Q: A phenylalanine stands out at this site on the O-GlcNAc transferase C-terminal domain-containing protein from Oleiharenicola lentus.

The target is: MLFVSAANFYKITPEMLELWARLLAAVPGARLLLHPLNDNGSSPYPIKRFCAEFDHVLEAHGVAPERLIVSSIRFPSCTDAGELLKLGDVYLDTHSFAGVHVAADALEHGLPVVTCEGGTFRSLTGAALLRSLGLDELIVSNDEAYLALCSELAYEPAYRAYFRSRITATAVSA

The starting 65-residue minibinder is: PSEADLRREIRGMLERVAREIRAQGREPREPVSDELVDEVFQEYMPFRRRGRIRLFVRMLEVLMN

This is the structural model for those sequences.
């Protein structure tokens, strides 16, 4: 089971790190693959600081550091985030700062996208994408619902396959 | 296309969506303003590059309704 996000590191708040650590703790067999940089963003300072912060949060939740995969540090870098998305089972959108164009890329590869809507424009764009494609079941409104839906998608292969079939039939790829 | 051209393109899309909402007897959630154009601009460029303009307009319809 591989959760994936290609949100840039500045869209991944401390609250988002905490939520993803809780998710990995709740789904012991899962890993998280991140590509938190732009295609040509390779600055070592932001990435090293990001990874150190997340490793600390993971440790606090009893999650082994091997459960986190960051493409530009822990794997040979991939220059195309789209190729990384093909490896994943579920795409994790970020909230307060949605990465809506990368979420659209994930949908184009057939990945279920889980998004949490808020009260601001930037927190609604992931939900707007899913609603425009008739995928409202993948929209949640709080962290607990986010965890519950991500866990359900992780443990229920038939539920993932159901969404993959519906997503492949959408107009994203047109 | 210049940034000014792209901002005019975005404003045109927003104004069209607002007119459609009003034609249905409703009001858009918020007015078309420079602030709204600025917020949309950052999300529009990646969609435009990938040829997903129709999808982006549908997203704006959801966001403004």
């Amino acid at each position: 089971m591989l959760f994936v996000s290609a949100a840039n590191f500045y869209k991944i708040t401390p609250e988002m790190l905490e939520l993803w650590a809780r998710l990995l703790a709740a789904v012991p067999g899962a890993r998280l693959l991140l590509h938190p940089l732009n295609d040509n963003g390779s600055s070592p300072y932001p990435i090293k600081r990001f990874c150190a912060e997340f490793d600390h949060v993971l440790e606090a939740h009893g999650v082994a550091p091997e459960r986190l995969i960051v493409s530009s540090i822990r794997f040979p870098s991939c220059t195309d985030a789209g190729e990384l998305l093909k490896l994943g089972d579920v795409y994790l959108d970020t909230h307060s700062f949605a990465g809506v164009h990368v979420a659209a890329d994930a949908l184009e590869h057939g990945l279920p996208v889980v998004t949490c809507e808020g009260g601001t424009f930037r927190s609604l764009t992931g939900a707007a994408l899913l609603r425009s494609l008739g995928l409202d079941e993948l929209i949640v409104s709080n962290d607990e619902a986010y965890l519950a839906l991500c866990s359900e998608l992780a443990y229920e292969p038939a539920y993932r396959a159901y969404f993959r079939s519906r997503i492949t039939a959408t107009a994203v790829s047109a | 296309p210049s940034e000014a051209d792209l901002r005019r393109e975005i404003r045109g899309m927003l104004e069209r969506v607002a007119r459609e909402i009003r034609a249905q007897g409703r009001e858009p959630r918020e007015p078309v303003s420079d602030e709204l154009v600025d917020e949309v601009f950052q999300e529009y460029m990646p969609f435009r590059r990938r040829g997903r303009i129709r999808l982006f307009v549908r997203m704006l319809e959801v966001l403004m309704n």

How do they meet?

A: The binder's second and third helices gather around that residue, target Phe121, and extend across a nonpolar patch to the target's acidic Asp105 and Glu108. All structures and binding effects here are computed, not measured.

Q: How would you categorise R52A/M59L, in helix 3: affinity-enhancing, affinity-reducing or affinity-neutral?

A: Strongly affinity-reducing, by prediction. Originally, binder Arg52 forms salt bridges with target Asp105 and Glu108, while Met59 rests against target Val100, Ala128 and Leu129. The mutant cannot be placed reliably. Lost charge pairing is a plausible cause, but neither substitution is isolated.

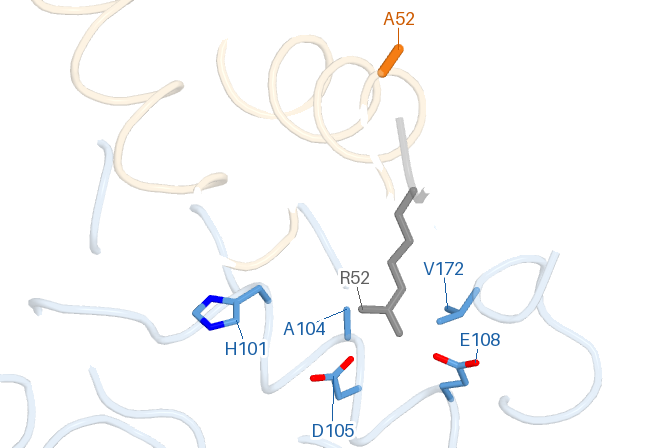
R52A overlaid on the earlier design's pose, with the old side chain gray, the new one orange, and target residues including Asp105 and Glu108 blue. Throughout, dashed lines are the polar contacts of just the one model drawn; the description keeps to bonds found in a majority of the models.

Q: Does V40F/L63Y, spanning helices 2 and 3, hold the target more tightly?

A: Seemingly yes, in the model, and it becomes the parent sequence. Both positions still touch target Phe121, although Tyr63 gives up target Thr125 and Ala128. Binder Glu39 gains a salt bridge to target Arg122, and Glu43 a hydrogen bond to the target's His101 backbone. Aromatic packing may help, though the pair shares the credit.

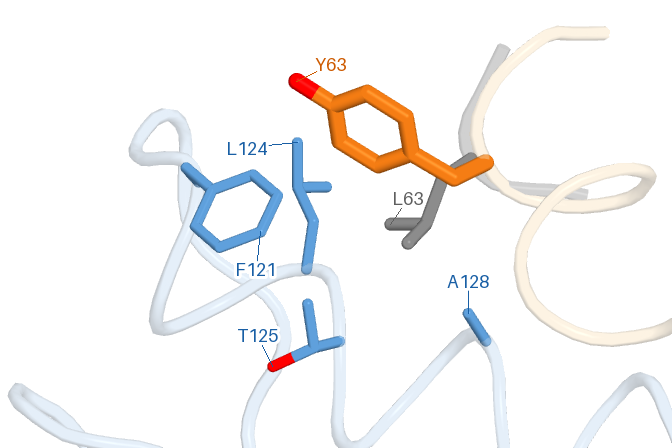
L63Y beside target Phe121, Leu124, Thr125 and Ala128.

Q: Does E39K/Y63H, in the same helices, weaken the interaction?

A: Yes, predicted binding weakens greatly, and no dependable bound arrangement emerges. Lysine puts a positive charge where glutamate pairs with target Arg122, and histidine offers less nonpolar surface than tyrosine to target Phe121 and Leu124. Either could be responsible.

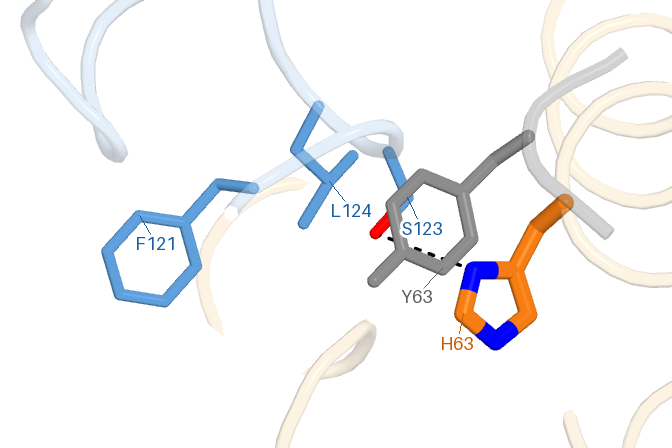
Y63H beside target Phe121, Ser123 and Leu124.

Q: In the model, does the loop substitution E30F tighten or loosen the complex?

A: It tightens the modelled complex and is carried forward. Glutamate makes no lasting target contact, whereas phenylalanine reaches target Phe121 and Leu124, probably extending the hydrophobic interface. Binder Tyr63 also gains a hydrogen bond to the target's Phe121 backbone.

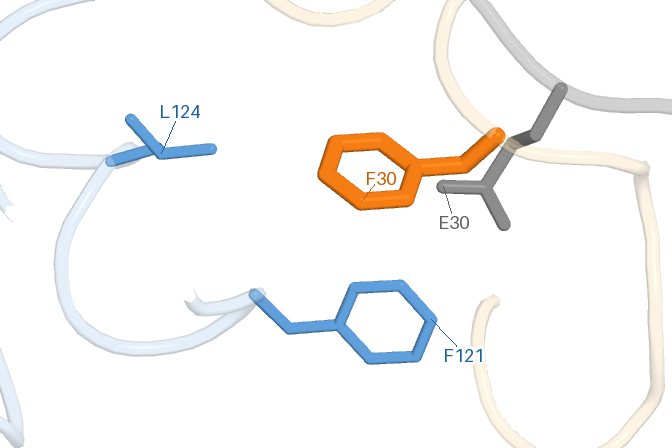
E30F beside target Phe121 and Leu124.

Q: Say we put Y63L into helix 3, restoring leucine. Gain, loss or no real change?

A: A predicted gain, so the parent sequence takes it. Leucine gives up that backbone hydrogen bond but lies against target Phe121, Leu124 and Ala128, while binder Phe40 shifts from target Thr125 to Phe121. Nonpolar fit seems to matter more here than the hydrogen bond.

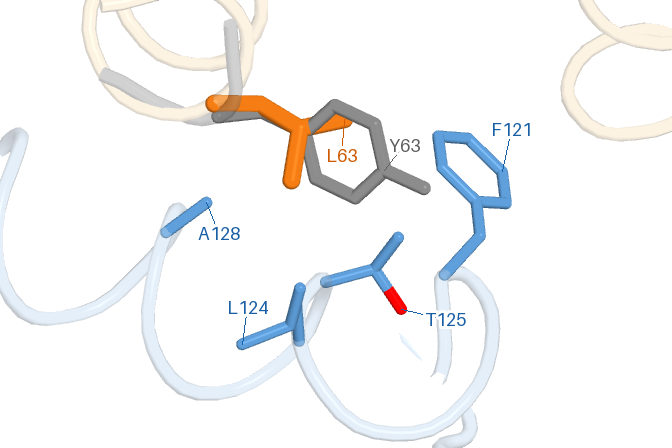
Y63L among target Phe121, Leu124, Thr125 and Ala128.

Q: Does R52Y, in helix 3, leave the target bound more firmly than the parent sequence does?

A: No, less firmly, by prediction. Tyrosine still touches target Ala104 and Val172, but replaces the salt bridges to Asp105 and Glu108 with a hydrogen bond to Asp105. A neutral side chain apparently suits this acidic patch less well.

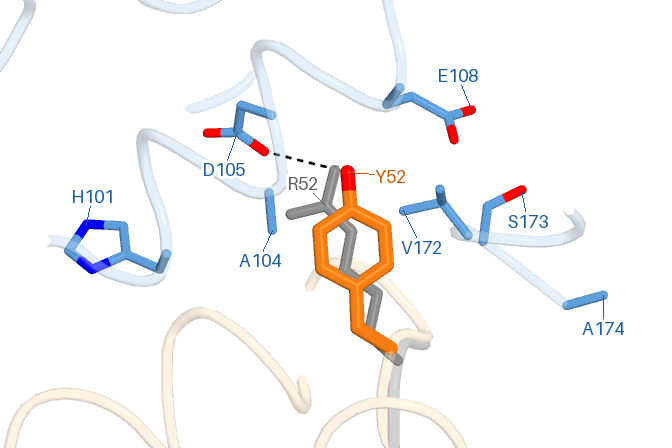
R52Y near target Ala104, Asp105, Glu108 and Val172.

Q: Which category fits R58K, further along that helix?

A: Affinity-neutral, as computed, so arginine stays. Arginine hydrogen-bonds through its backbone to target Ser132; lysine touches that serine and bonds to its backbone. Either long, positive side chain seems acceptable.

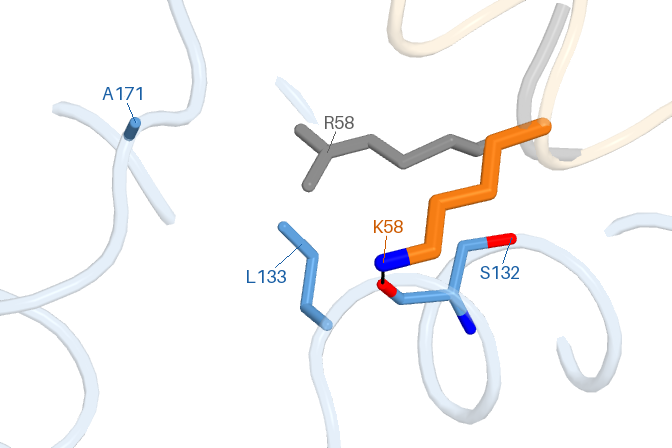
R58K near target Ser132, Leu133 and Ala171.

Q: Does the R52S mutant grip more tightly?

A: Seemingly not; its predicted grip loosens sharply. Serine only grazes target Val172, losing arginine's salt bridges and its packing against target Ala104 and Asp105. Together with tyrosine's milder loss, this suggests that both reach and charge matter.

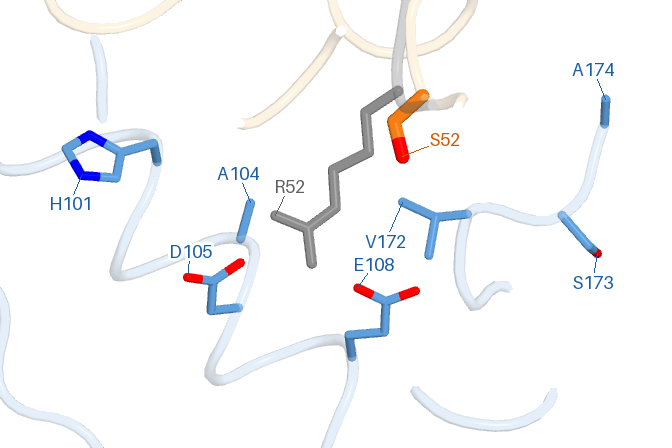
R52S near target Ala104, Asp105, Glu108 and Val172.

Q: Does E39D/V62R, in helices 2 and 3, weaken the interaction?

A: Yes, it weakens the modelled interaction. Binder Asp39 keeps the salt bridge to target Arg122, and Arg62 touches target Ala128 and Arg131 just as valine does. The contacts do not explain the loss or identify its source.

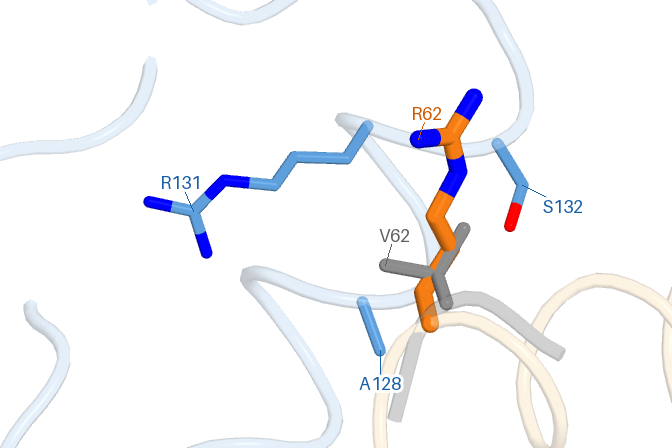
V62R beside target Ala128, Arg131 and Ser132.

Q: Does E43I, in helix 2, tighten or loosen the complex?

A: It tightens the modelled complex greatly and joins the parent sequence. Glutamate has a salt bridge to target Lys11 and hydrogen bonds to His101. Isoleucine surrenders these, keeps contact with target Val100 and adds Phe121 and Thr125. Burying a charge beside this largely nonpolar patch probably costs more than its polar bonds repay.

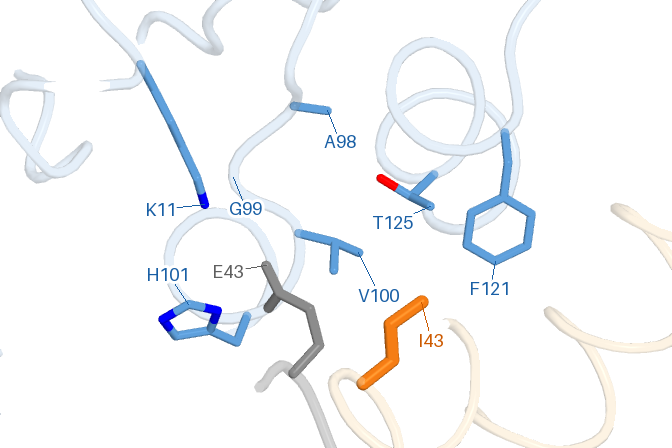
E43I among target Lys11, Val100, His101, Phe121 and Thr125.

Q: Say we introduce F40W in the same helix. Gain, loss or no real change?

A: No real change is predicted, and phenylalanine stays. Either ring leans on target Phe121. Binder Phe30 picks up target Thr120, but the larger tryptophan finds no new partner itself.

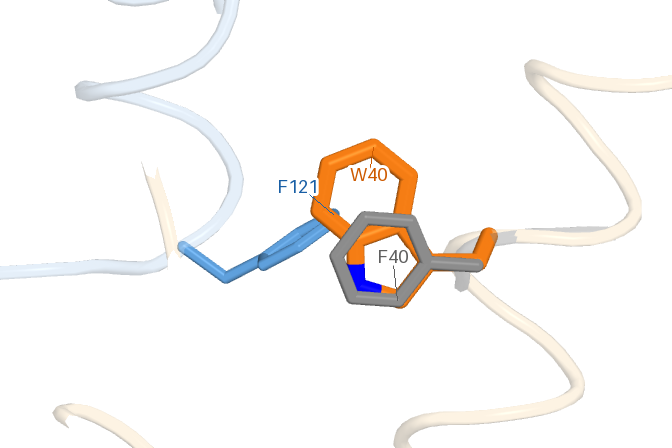
F40W beside target Phe121.

Q: I'm curious whether F47L, also in helix 2, holds the target more firmly.

A: No, about as firmly in the model, so it is not kept. Phenylalanine touches target His101 and Ala104, whereas leucine touches Val100 and His101. A backbone hydrogen bond also appears between binder Arg54 and target Ala174. The ring seems dispensable.

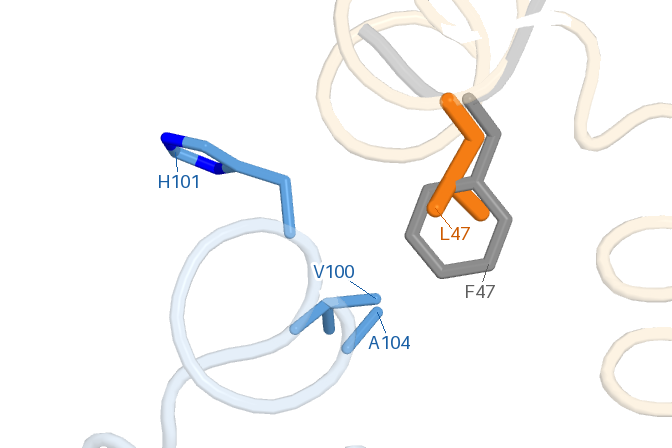
F47L beside target Val100, His101 and Ala104.

Q: How would you categorise P46L/L55Q, in helices 2 and 3?

A: Strongly affinity-reducing, by prediction. Position 46 touches target His101 either way. Binder Leu55 covers target Leu129, Leu133 and Val172, but glutamine retains only Leu129, and binder Met59 loses its backbone hydrogen bond to target Ser132. A polar amide likely suits that greasy surface poorly, though replacing proline may contribute.

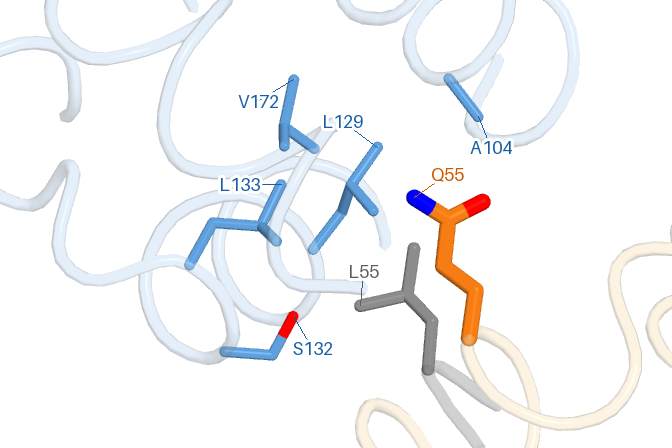
L55Q near target Leu129, Leu133 and Val172.

Q: Does the helix 3 mutant L63M hold on more tightly?

A: Seemingly not; its computed grip stays similar, and leucine remains. Both touch target Phe121, Leu124, Thr125 and Ala128, as befits similar nonpolar side chains. New backbone hydrogen bonds from binder Gly51 and Arg54 to target Ala174 bring no evident benefit.

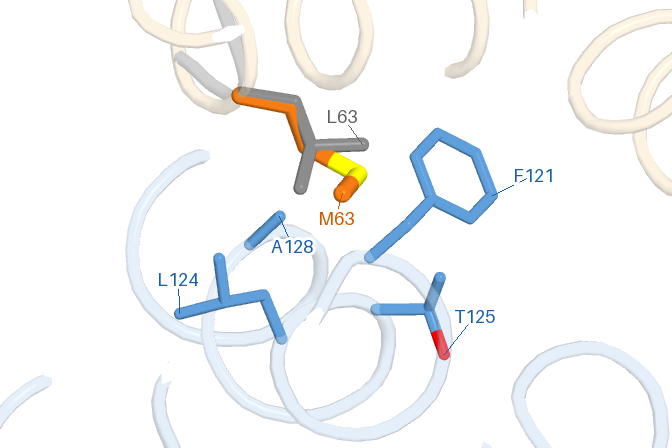
L63M among target Phe121, Leu124, Thr125 and Ala128.

Q: Does F30Y/L63Q, in the loop and helix 3, weaken the interaction?

A: Yes, severely, in the prediction. Both positions keep target Phe121 but lose Leu124, although glutamine hydrogen-bonds to the Phe121 backbone. The added polarity probably fits this hydrophobic patch badly.

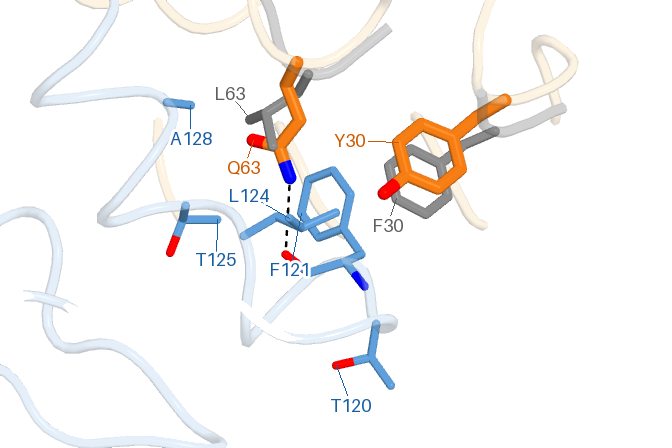
F30Y/L63Q around target Phe121, Leu124, Thr125 and Ala128.

Q: Does L63Q alone tighten or loosen the complex?

A: It loosens the modelled complex, though less than the pair does, suggesting that F30Y adds harm there. Glutamine keeps leucine's partners and adds a hydrogen bond to the target's Phe121 backbone, so its contacts do not explain the loss. Stripping water from its amide may be the cost.

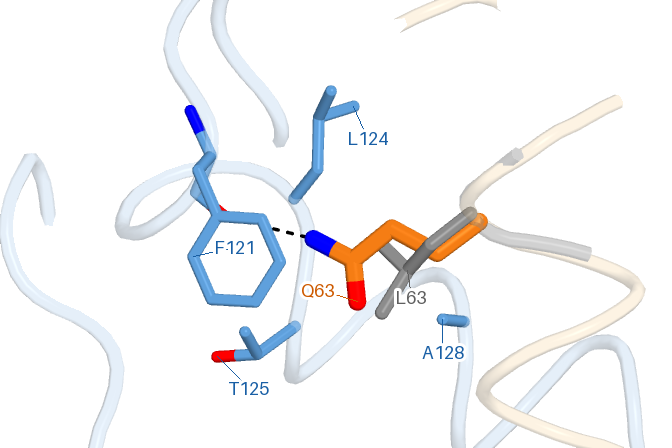
L63Q among target Phe121, Leu124, Thr125 and Ala128.

Q: Which design comes out best overall?

A: The one carrying E30F/V40F/E43I, predicted to bind far better than the start, with a confidently modelled interface.

Its sequence is: PSEADLRREIRGMLERVAREIRAQGREPRFPVSDELVDEFFQIYMPFRRRGRIRLFVRMLEVLMN

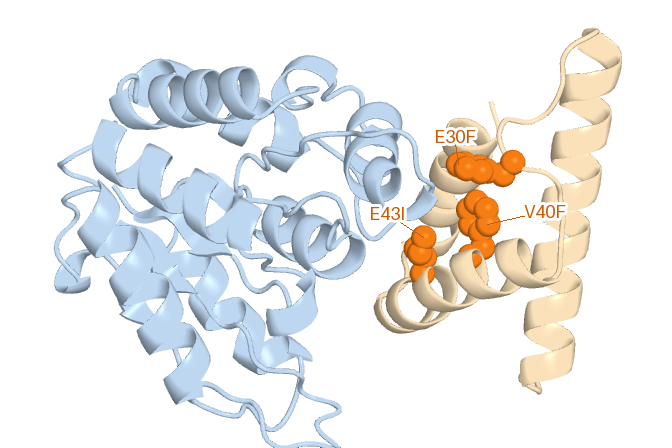
The whole final complex, with the target pale blue, the binder pale orange and side chains differing from the start as orange spheres.

Q: What does this target want from a binder?

A: The predictions favor a nonpolar collar around target Phe121 and its neighbours, built from binder Phe30, Leu36, an aromatic ring at 40, Ile43, and leucine or methionine at 63. Binder Leu55, Met59 and Val62 continue the packing, with phenylalanine or leucine at 47.

They also favor complementary charges: binder Arg52, alongside Arg50, facing target Asp105 and Glu108, and binder Glu39 facing target Arg122.

They argue against short or neutral residues at binder position 52, and against glutamate at 43 or glutamine at 63, even though these offer hydrogen bonds. Tyr30, Lys39, Gln55 and Arg62 also warrant caution in the binder, though that evidence comes only from paired substitutions.